The target is a PemK/MazF family toxin from a type II toxin-antitoxin system in Chloroflexota; the sequence below may be one domain of it. Toxins of this family are typically RNA-cutting enzymes held in check by a partner antitoxin. Every structure and every binding outcome described here is computed, and nothing has been measured.

Target sequence: MLERGDIVLARFPFTDRTGTKVRPVLILAEVPGPHRDFLVMFISSQLKQALAGINVILDTAHPAFLRTGLKTASVFKVAKVASLSESLIVGPIGQLDDEMFQVLIGRLVHLLQTGQLPTAD

The binder is a nanobody, a single antibody domain that meets its target mainly through three loops, CDR1, CDR2 and CDR3. Residues are numbered sequentially along each chain.

Starting nanobody sequence: EVQLAESGGGLVEPGGSLRLSCAASGRTSSIFMLGWGRQAPGKQRELVATINSFGSTNYVDSVKGRFTISRDNAKNTVYLQMNSLKPEDTAVYYCNAISLNPGRDIVESWGQGTQVTVSS

Structure prediction before any mutation:
Amino acid sequence: MLERGDIVLARFPFTDRTGTKVRPVLILAEVPGPHRDFLVMFISSQLKQALAGINVILDTAHPAFLRTGLKTASVFKVAKVASLSESLIVGPIGQLDDEMFQVLIGRLVHLLQTGQLPTAD
Amino acid sequence: EVQLAESGGGLVEPGGSLRLSCAASGRTSSIFMLGWGRQAPGKQRELVATINSFGSTNYVDSVKGRFTISRDNAKNTVYLQMNSLKPEDTAVYYCNAISLNPGRDIVESWGQGTQVTVSS
Repeated sequence: MLERGDIVLARFPFTDRTGTKVRPVLILAEVPGPHRDFLVMFISSQLKQALAGINVILDTAHPAFLRTGLKTASVFKVAKVASLSESLIVGPIGQLDDEMFQVLIGRLVHLLQTGQLPTAD
Repeated sequence: EVQLAESGGGLVEPGGSLRLSCAASGRTSSIFMLGWGRQAPGKQRELVATINSFGSTNYVDSVKGRFTISRDNAKNTVYLQMNSLKPEDTAVYYCNAISLNPGRDIVESWGQGTQVTVSS
């Protein structure tokens, strides 16, 4: 059963049709409706400096890193959210700790409510 | 470390049916998703159907309503029931698996393929 804070692999075979586009995403919520869909946040291994102040980097030295199942330092792309069918989920690989999950949710909510990046911390 | 062996291909008339089977062996407990791809002459291989560990299925639009993927977890076998076959379904059909190695590497495996020919 997939829960909020789970990190899963998702496959996008019918967009590229290569069978090699499997990437990690963070489960944010189950989407209400007639289908089993999940709201997800994208995760990338490309540590870009763009959108400084919103994206969150989790490096391999972070104490919660191993629990995530991620292989390498990763960026949680707070503004890259999508609704995915359960059928695109390959399977769970780990979990994000509750503290970091709430940080990500807080940044997403702030962006949605104000249209702006969080103010200086 | 997952091996995939397809069977069930052949020659069939338009409108006919075939059932493909794929037996998985090796580190089958690491398999998260099974599927079928196909490669027509001169084209890139495309996924046509997938089934994940929850039993949720996905299909490319061109086969929806005609093809059905299923799995038998006890036998580590995935099936593709192909009905109402058309000449454009002619291809080599490959079994596909997504698995996770102990080092947390994602591994995609493909079988050797089985030919399906729909003669017009």

The site on the toxin is mostly nonpolar, with a few charges set into it. Strands supply Leu9, Arg11, Val90, Gly91, Pro92 and Ile93. Helices add Phe65, Leu66, Glu86, Ser87 and Leu88, and loops bring in Leu2, Thr20, Val22, Gly69, Leu70, Lys71 and Ile89. A binder therefore has greasy surface to cover, two positive charges (Arg11 and Lys71) to pair with, and one negative charge, Glu86, to satisfy.

In the starting model, all three CDRs take part. Phe32 and Met33 of CDR1 lie against Val90, and Phe54 of CDR2 covers Leu2 and Glu86. In CDR3, Ile106 sits on Leu9 and Val22, Asp105 pairs with Lys71, and Glu108 pairs with Arg11. This starting design is the first running best, and each design below makes one change to the running best of the moment.

## Methionine 33 to tyrosine

This change in CDR1 is predicted to be harmless: the design binds about as well as the running best, which stays as it was. The old methionine rests on the target's Arg11 and Val90. The tyrosine lies along Leu9, Val90, Gly91, Pro92 and Ile93 and hydrogen-bonds to the backbone of Gly91 and Pro92. The whole pose shifts too, so the longer contact list is not a simple gain, and it brings no predicted benefit.

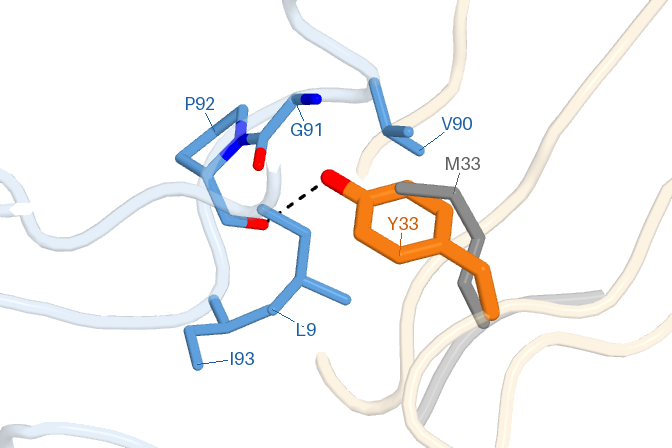
Methionine 33 (gray) changed to tyrosine (orange), with the old binder laid onto the new pose and target residues Leu9, Val90, Gly91, Pro92 and Ile93 in blue. Dashes in these pictures mark polar contacts in a single prediction; the description keeps to bonds found in a majority of the models.

## Threonine 57 to valine

Changing this CDR2 residue is predicted to make no real difference to binding, and the running best is kept. Threonine 57 only grazes the target's Ser87, and valine does the same. The two side chains are close in size, and with so little contact at stake, swapping a hydroxyl for a methyl group probably has little to act on.

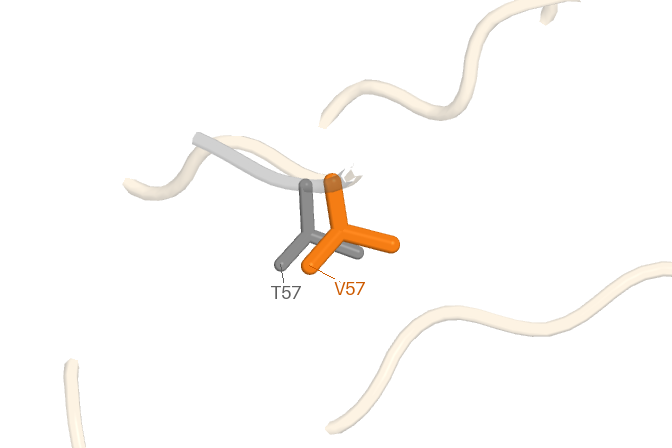
Threonine 57 changed to valine, with no target residue close enough to be drawn.

## Tyrosine 59 to lysine

Here a large aromatic at the end of CDR2 becomes a flexible positive charge, and the design is predicted to bind about as well as before. The running best does not change. Both side chains make only marginal contact with the target's Phe14. Elsewhere, the binder's Arg104 picks up a hydrogen bond to the backbone of Leu70, without a visible payoff. This position seems to sit at the rim, where even a drastic swap costs little.

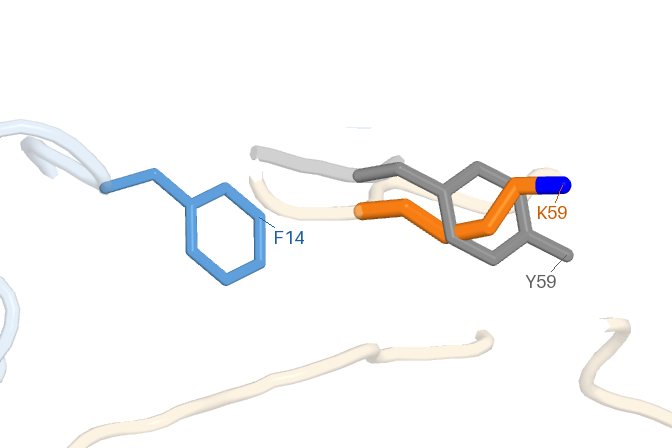
Tyrosine 59 changed to lysine, near target residue Phe14.

## Isoleucine 98 to tryptophan

This CDR3 change is predicted to be very harmful, so the running best stands. Isoleucine 98 nestles against the target's Arg11 and Val90. With tryptophan in its place, the model no longer settles on a placement for the binder, so no new contacts can be read. Tryptophan is much larger than isoleucine, and a likely reason is that the space here does not accommodate the extra bulk.

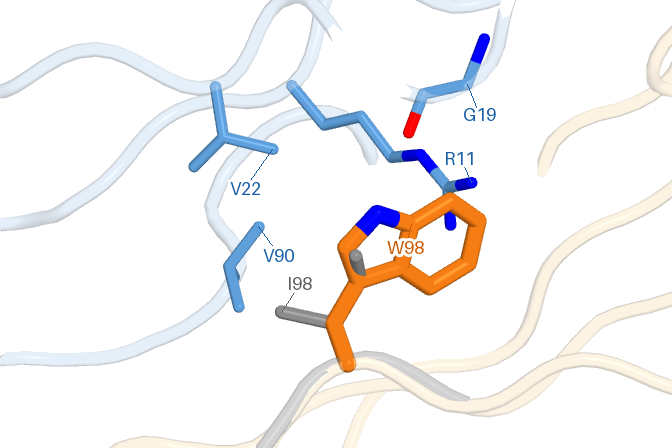
Isoleucine 98 changed to tryptophan, laid onto the earlier design's pose, with target residues Arg11, Gly19, Val22 and Val90.

## Isoleucine 106 to asparagine

Also in CDR3, this change is predicted to weaken binding, and it is not carried forward. Isoleucine 106 fills a greasy spot formed by the target's Leu9 and Val22. Asparagine is polar, and the model finds no dependable pose for it. The probable cause is a mismatch: a polar group offered to two nonpolar side chains gets little in return.

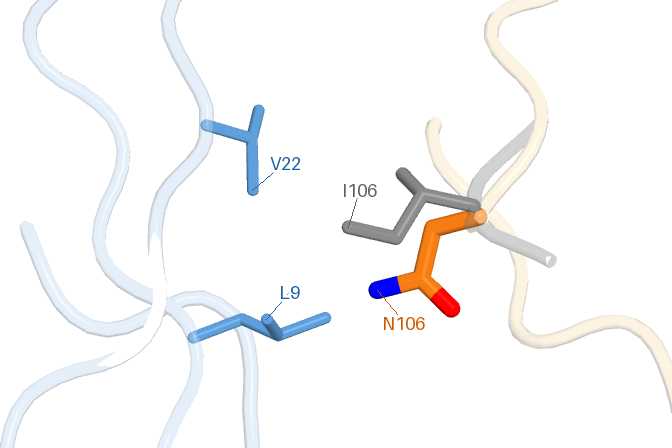
Isoleucine 106 changed to asparagine, laid onto the earlier design's pose, with target residues Leu9 and Val22.

## Asparagine 96 to aspartate

At the start of CDR3, this change swaps a neutral side chain for a negative one of nearly the same size. It is predicted to bind far worse, leaving the running best in place. Asparagine 96 hydrogen-bonds to the target's Arg11, so a negative charge might look like an upgrade. Instead, the predicted pose becomes unreliable. The contacts do not explain why; they show only that matching charges on paper is not enough at this position.

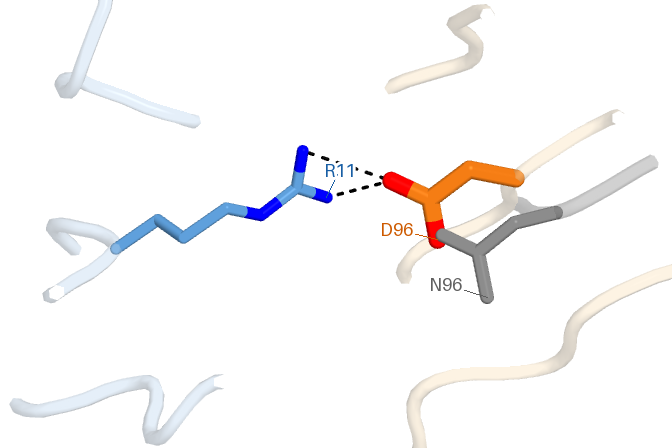
Asparagine 96 changed to aspartate, facing target residue Arg11.

## Phenylalanine 32 to valine

This CDR1 change is predicted to weaken binding, and the running best remains. Phenylalanine 32 covers the target's Val90 and Gly91. Valine is still nonpolar but far smaller, and the model cannot place the resulting binder with any assurance. Valine may simply be too short to cover the same surface.

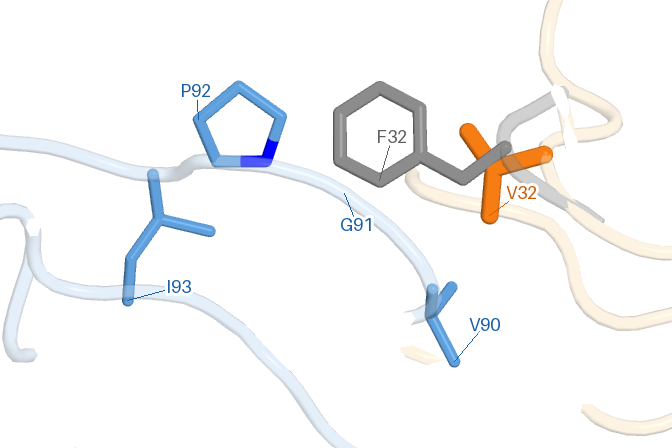
Phenylalanine 32 changed to valine, with target residues Val90, Gly91, Pro92 and Ile93.

## Phenylalanine 32 to leucine

At the same position, leucine is predicted to strengthen binding, and this design becomes the new running best. Leucine 32 keeps the contact with the target's Val90 and Gly91. Around it, the interface rearranges. Asn52 now reaches Val90, Leu100 reaches Ile93, and Arg104 adds a hydrogen bond to the backbone of Leu70. In exchange, Asn96, Ile98 and Glu108 all let go of Arg11. Leucine's intermediate size may suit the spot, but the contacts alone do not show why this trade pays off.

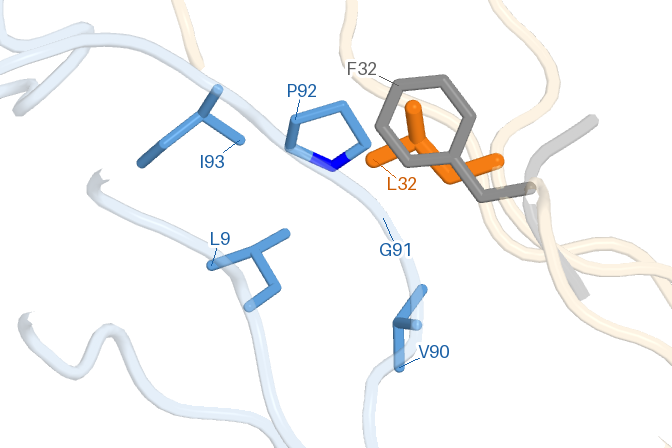
Phenylalanine 32 changed to leucine, with target residues Leu9, Val90, Gly91, Pro92 and Ile93.

## Arginine 104 to tyrosine

This CDR3 change is predicted to bind far worse than the running best, which is retained. Arginine 104 hydrogen-bonds to the backbone of the target's Leu66 and Leu70 and lies over Leu66, Gly69 and Lys71. With tyrosine, the pose is no longer trustworthy. Tyrosine is large enough to cover surface but has only one hydroxyl with which to hydrogen-bond, so it probably cannot replace what arginine does.

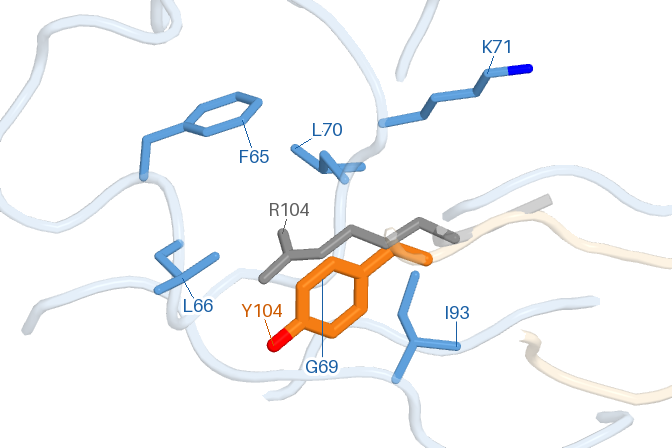
Arginine 104 changed to tyrosine, with target residues Phe65, Leu66, Gly69, Leu70, Lys71 and Ile93.

## Leucine 32 to arginine

Back in CDR1, this change puts a positive charge where the running best has leucine. It is predicted to be harmful, and leucine stays. Arginine 32 still lies on the target's Val90 and Gly91, and it even gains a hydrogen bond to the backbone of Pro92. On contacts alone it looks richer. The likely catch is that a charged group pays a price for being pressed into nonpolar surroundings, and one added hydrogen bond does not cover it.

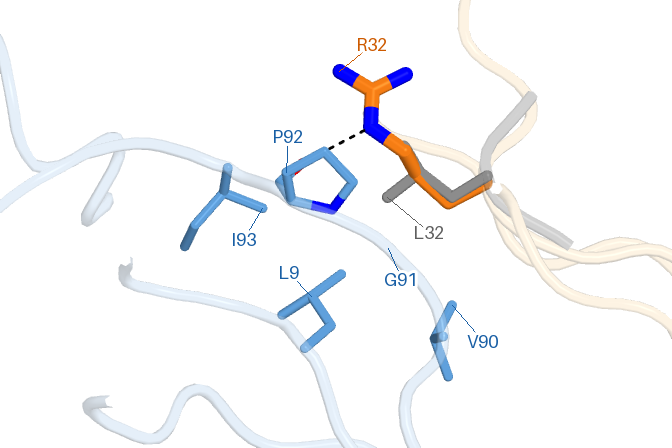
Leucine 32 changed to arginine, with target residues Leu9, Val90, Gly91, Pro92 and Ile93.

## Phenylalanine 54 to isoleucine

This CDR2 change is predicted to weaken binding greatly, and it is dropped. Phenylalanine 54 is a broad anchor in the running best, touching the target's Leu2, Glu86, Ile89 and Pro92. Isoleucine holds on to none of them, and the binder takes up a different pose. Both residues are nonpolar, so the loss points to size and shape: the smaller side chain probably cannot span the same patch.

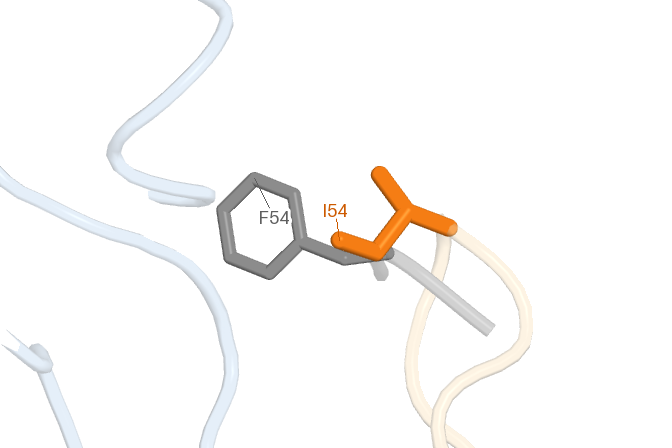
Phenylalanine 54 changed to isoleucine, with the old binder laid onto the new pose and no target residue close enough to be drawn.

## Aspartate 105 to tyrosine

In CDR3, this change removes a negative charge, and the design is predicted to bind far worse. The running best is unchanged. Aspartate 105 forms a salt bridge with the target's Lys71 and rests against it. Tyrosine carries no charge to offer that lysine, and the model loses its grip on the pose. Losing the charge pair is the simplest explanation, though tyrosine's greater bulk could contribute.

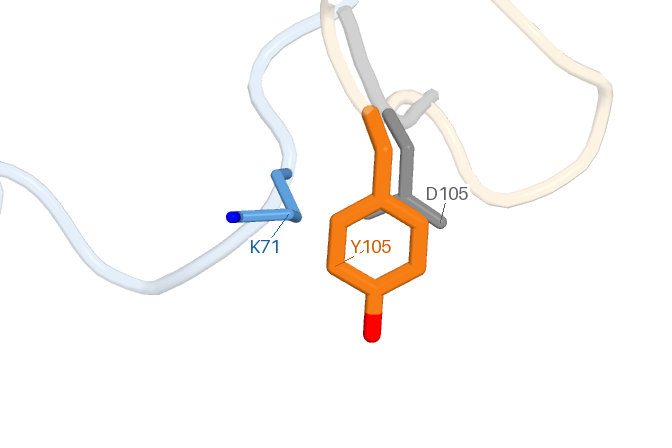
Aspartate 105 changed to tyrosine, facing target residue Lys71.

## Isoleucine 106 to threonine

This second change at position 106 is predicted to bind worse, so isoleucine is kept. Threonine is a milder swap than asparagine, since it retains a branched shape. Even so, it only skims the target's Leu9 and loses Val22 altogether. As with asparagine, a more polar side chain seems a poor match for this greasy spot.

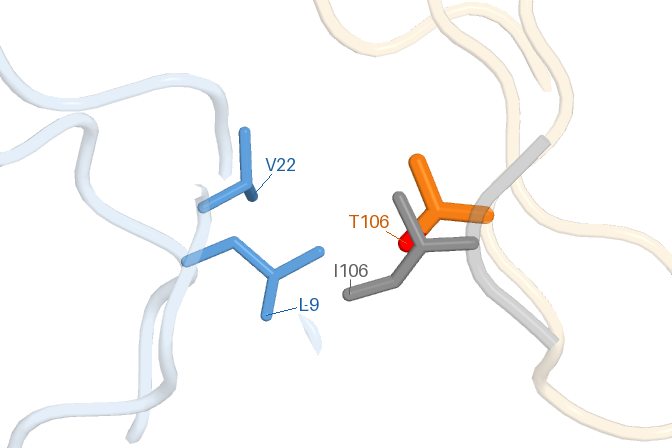
Isoleucine 106 changed to threonine, with target residues Leu9 and Val22.

## Arginine 104 to methionine

This change replaces arginine with another long, flexible side chain, but an uncharged one. It is predicted to be very harmful, and the running best holds. Arginine's hydrogen bonds to the backbone of the target's Leu66 and Leu70 have no equivalent in methionine, and no reliable pose emerges. Together with the tyrosine result, this suggests that reach and bulk are not enough here, and that arginine's polar, charged end matters.

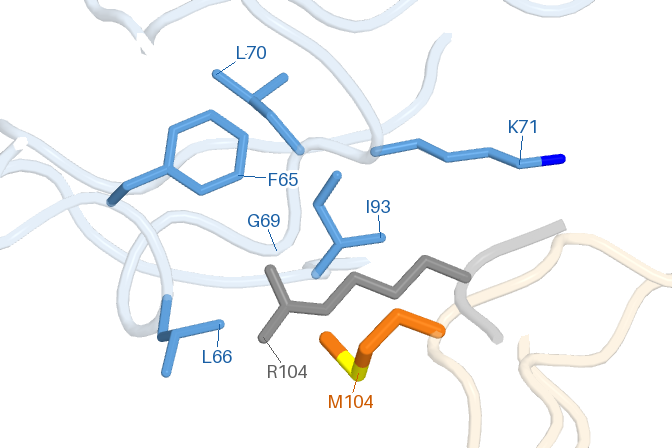
Arginine 104 changed to methionine, with target residues Phe65, Leu66, Gly69, Leu70, Lys71 and Ile93.

## Leucine 32 to lysine

Another positive charge at CDR1 position 32 is predicted to weaken binding, and leucine remains in the running best. Lysine 32 keeps Val90 but gives up Gly91. Met33, Leu47 and Asn96 all gain contact with the target's Arg11, while Asn52 loses Val90, Arg104 loses its hydrogen bond to the backbone of Leu70, and Asp105 no longer rests against Lys71. Like arginine, lysine probably brings a charge to a place that favors a nonpolar side chain.

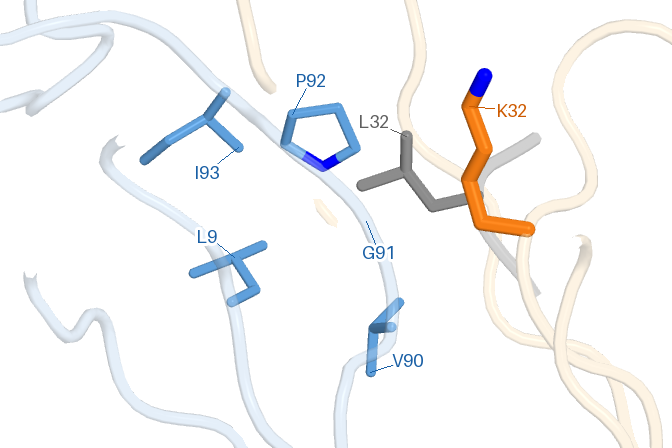
Leucine 32 changed to lysine, with target residues Leu9, Val90, Gly91, Pro92 and Ile93.

## Methionine 33 to glutamate

Next door in CDR1, this change introduces a negative charge. It is predicted to bind better, and the design becomes the new running best. In the previous one, methionine 33 touches only the target's Val90. Glutamate keeps that contact and adds a salt bridge with Arg11, which had lost its partners when leucine came in at position 32. Pairing opposite charges is the likely source of the gain.

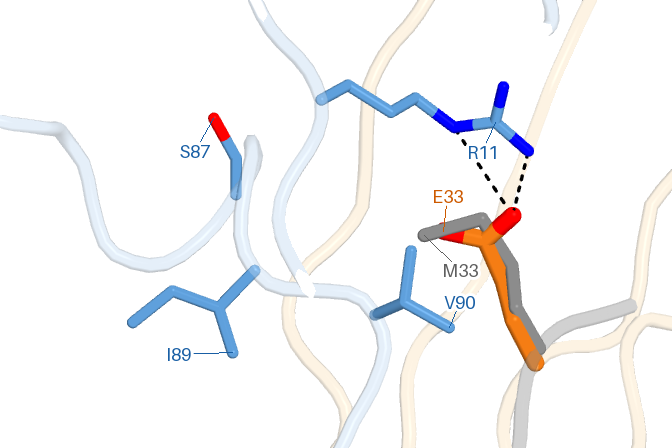
Methionine 33 changed to glutamate, with target residues Arg11, Ser87, Ile89 and Val90.

## Glutamate 33 to tyrosine

Tyrosine returns to position 33, this time in place of glutamate, and the design is predicted to bind far worse. Glutamate is kept. Tyrosine still rests on the target's Val90 and hydrogen-bonds to Arg11, while Leu47 and Glu108 also engage that arginine. Leu32, however, loses Leu9 and Gly91. The missing negative charge at position 33 probably matters, though the contacts do not fully account for so large a drop.

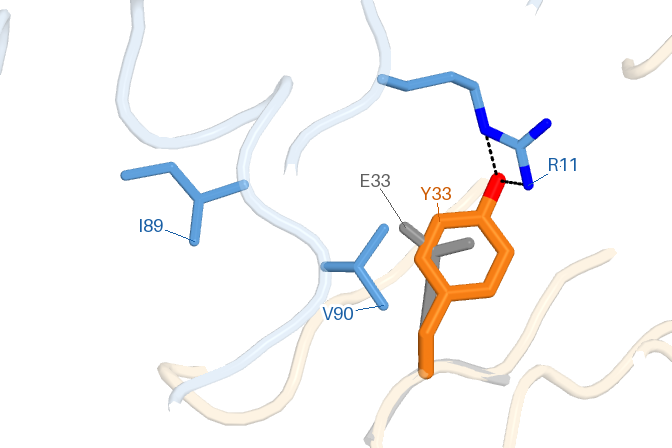
Glutamate 33 changed to tyrosine, with target residues Arg11, Ile89 and Val90.

## Glutamate 108 to aspartate

Late in CDR3, this change shortens a side chain while keeping its charge. It is predicted to be harmless, binding about as well as the running best, which is not replaced. In the starting design, Glu108 pairs with the target's Arg11, but in the running best it makes only slight contact with Thr20. Aspartate loses even that, and there is little left to lose.

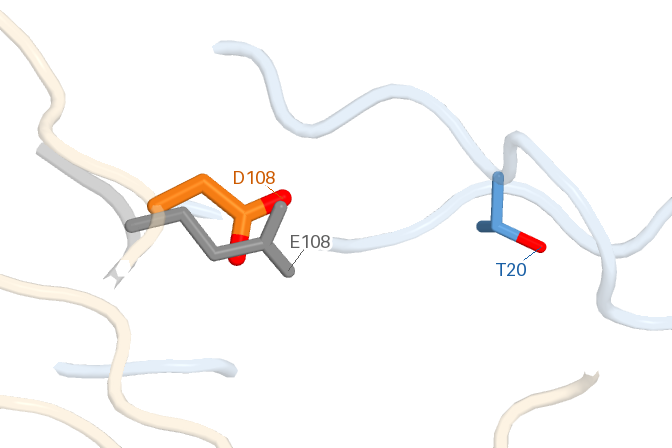
Glutamate 108 changed to aspartate, near target residue Thr20.

## The overall best

The best design is the one with leucine 32 and glutamate 33, two changes from the start. It is predicted to bind far better than the starting nanobody, though its modelled interface deserves only moderate confidence.

Final nanobody sequence: EVQLAESGGGLVEPGGSLRLSCAASGRTSSILELGWGRQAPGKQRELVATINSFGSTNYVDSVKGRFTISRDNAKNTVYLQMNSLKPEDTAVYYCNAISLNPGRDIVESWGQGTQVTVSS

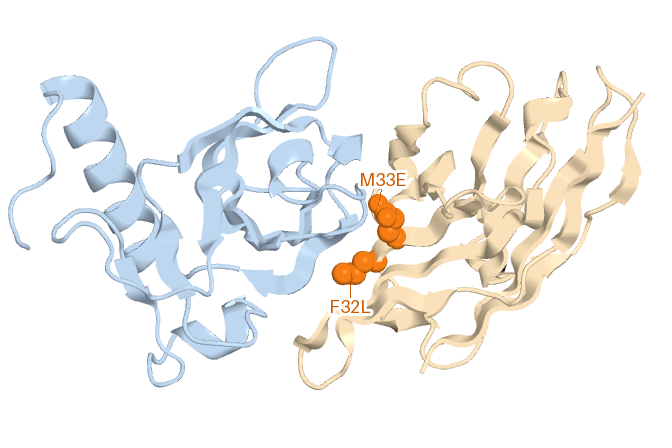
The whole final complex, with the target in pale blue, the binder in pale orange, and the changed side chains at positions 32 and 33 as orange spheres.

## What this target wants from a binder

The predictions favor a nonpolar, mid-sized side chain at position 32, against the target's Leu9, Val90 and Gly91. Leucine does better than phenylalanine, valine falls short of phenylalanine, and arginine and lysine both fall short of leucine. Beside it, position 33 favors a negative charge facing Arg11. Glutamate beats both methionine and tyrosine there, although those two are about equal in the starting design.

In CDR2, Phe54 appears to be an anchor over Leu2, Glu86, Ile89 and Pro92, and isoleucine is a poor substitute. In CDR3, the predictions favor keeping arginine at 104 for the backbone of Leu66 and Leu70, aspartate at 105 for Lys71, and isoleucine at 106 for Leu9 and Val22. Isoleucine 98, against Val90, should not be swapped for tryptophan. Asparagine 96 is best left alone too, at least as far as aspartate is concerned, for reasons the contacts leave open.

What to avoid follows from this: charge at 32, polar groups at 106, oversized side chains at 98, and the loss of the charged partners at 104 and 105. Positions 57, 59 and 108 tolerate the single changes tried, so they look like freer ground. Asn52, Ser53, Ser56 and Leu100 also touch the target in the final model, but no change tests them, so their importance remains open.

The broader lesson is that a longer contact list does not guarantee a better prediction. Arginine 32 and both tyrosines at 33 gain hydrogen bonds without a predicted benefit. The predictions favor side chains whose size, polarity and charge match the patch they face.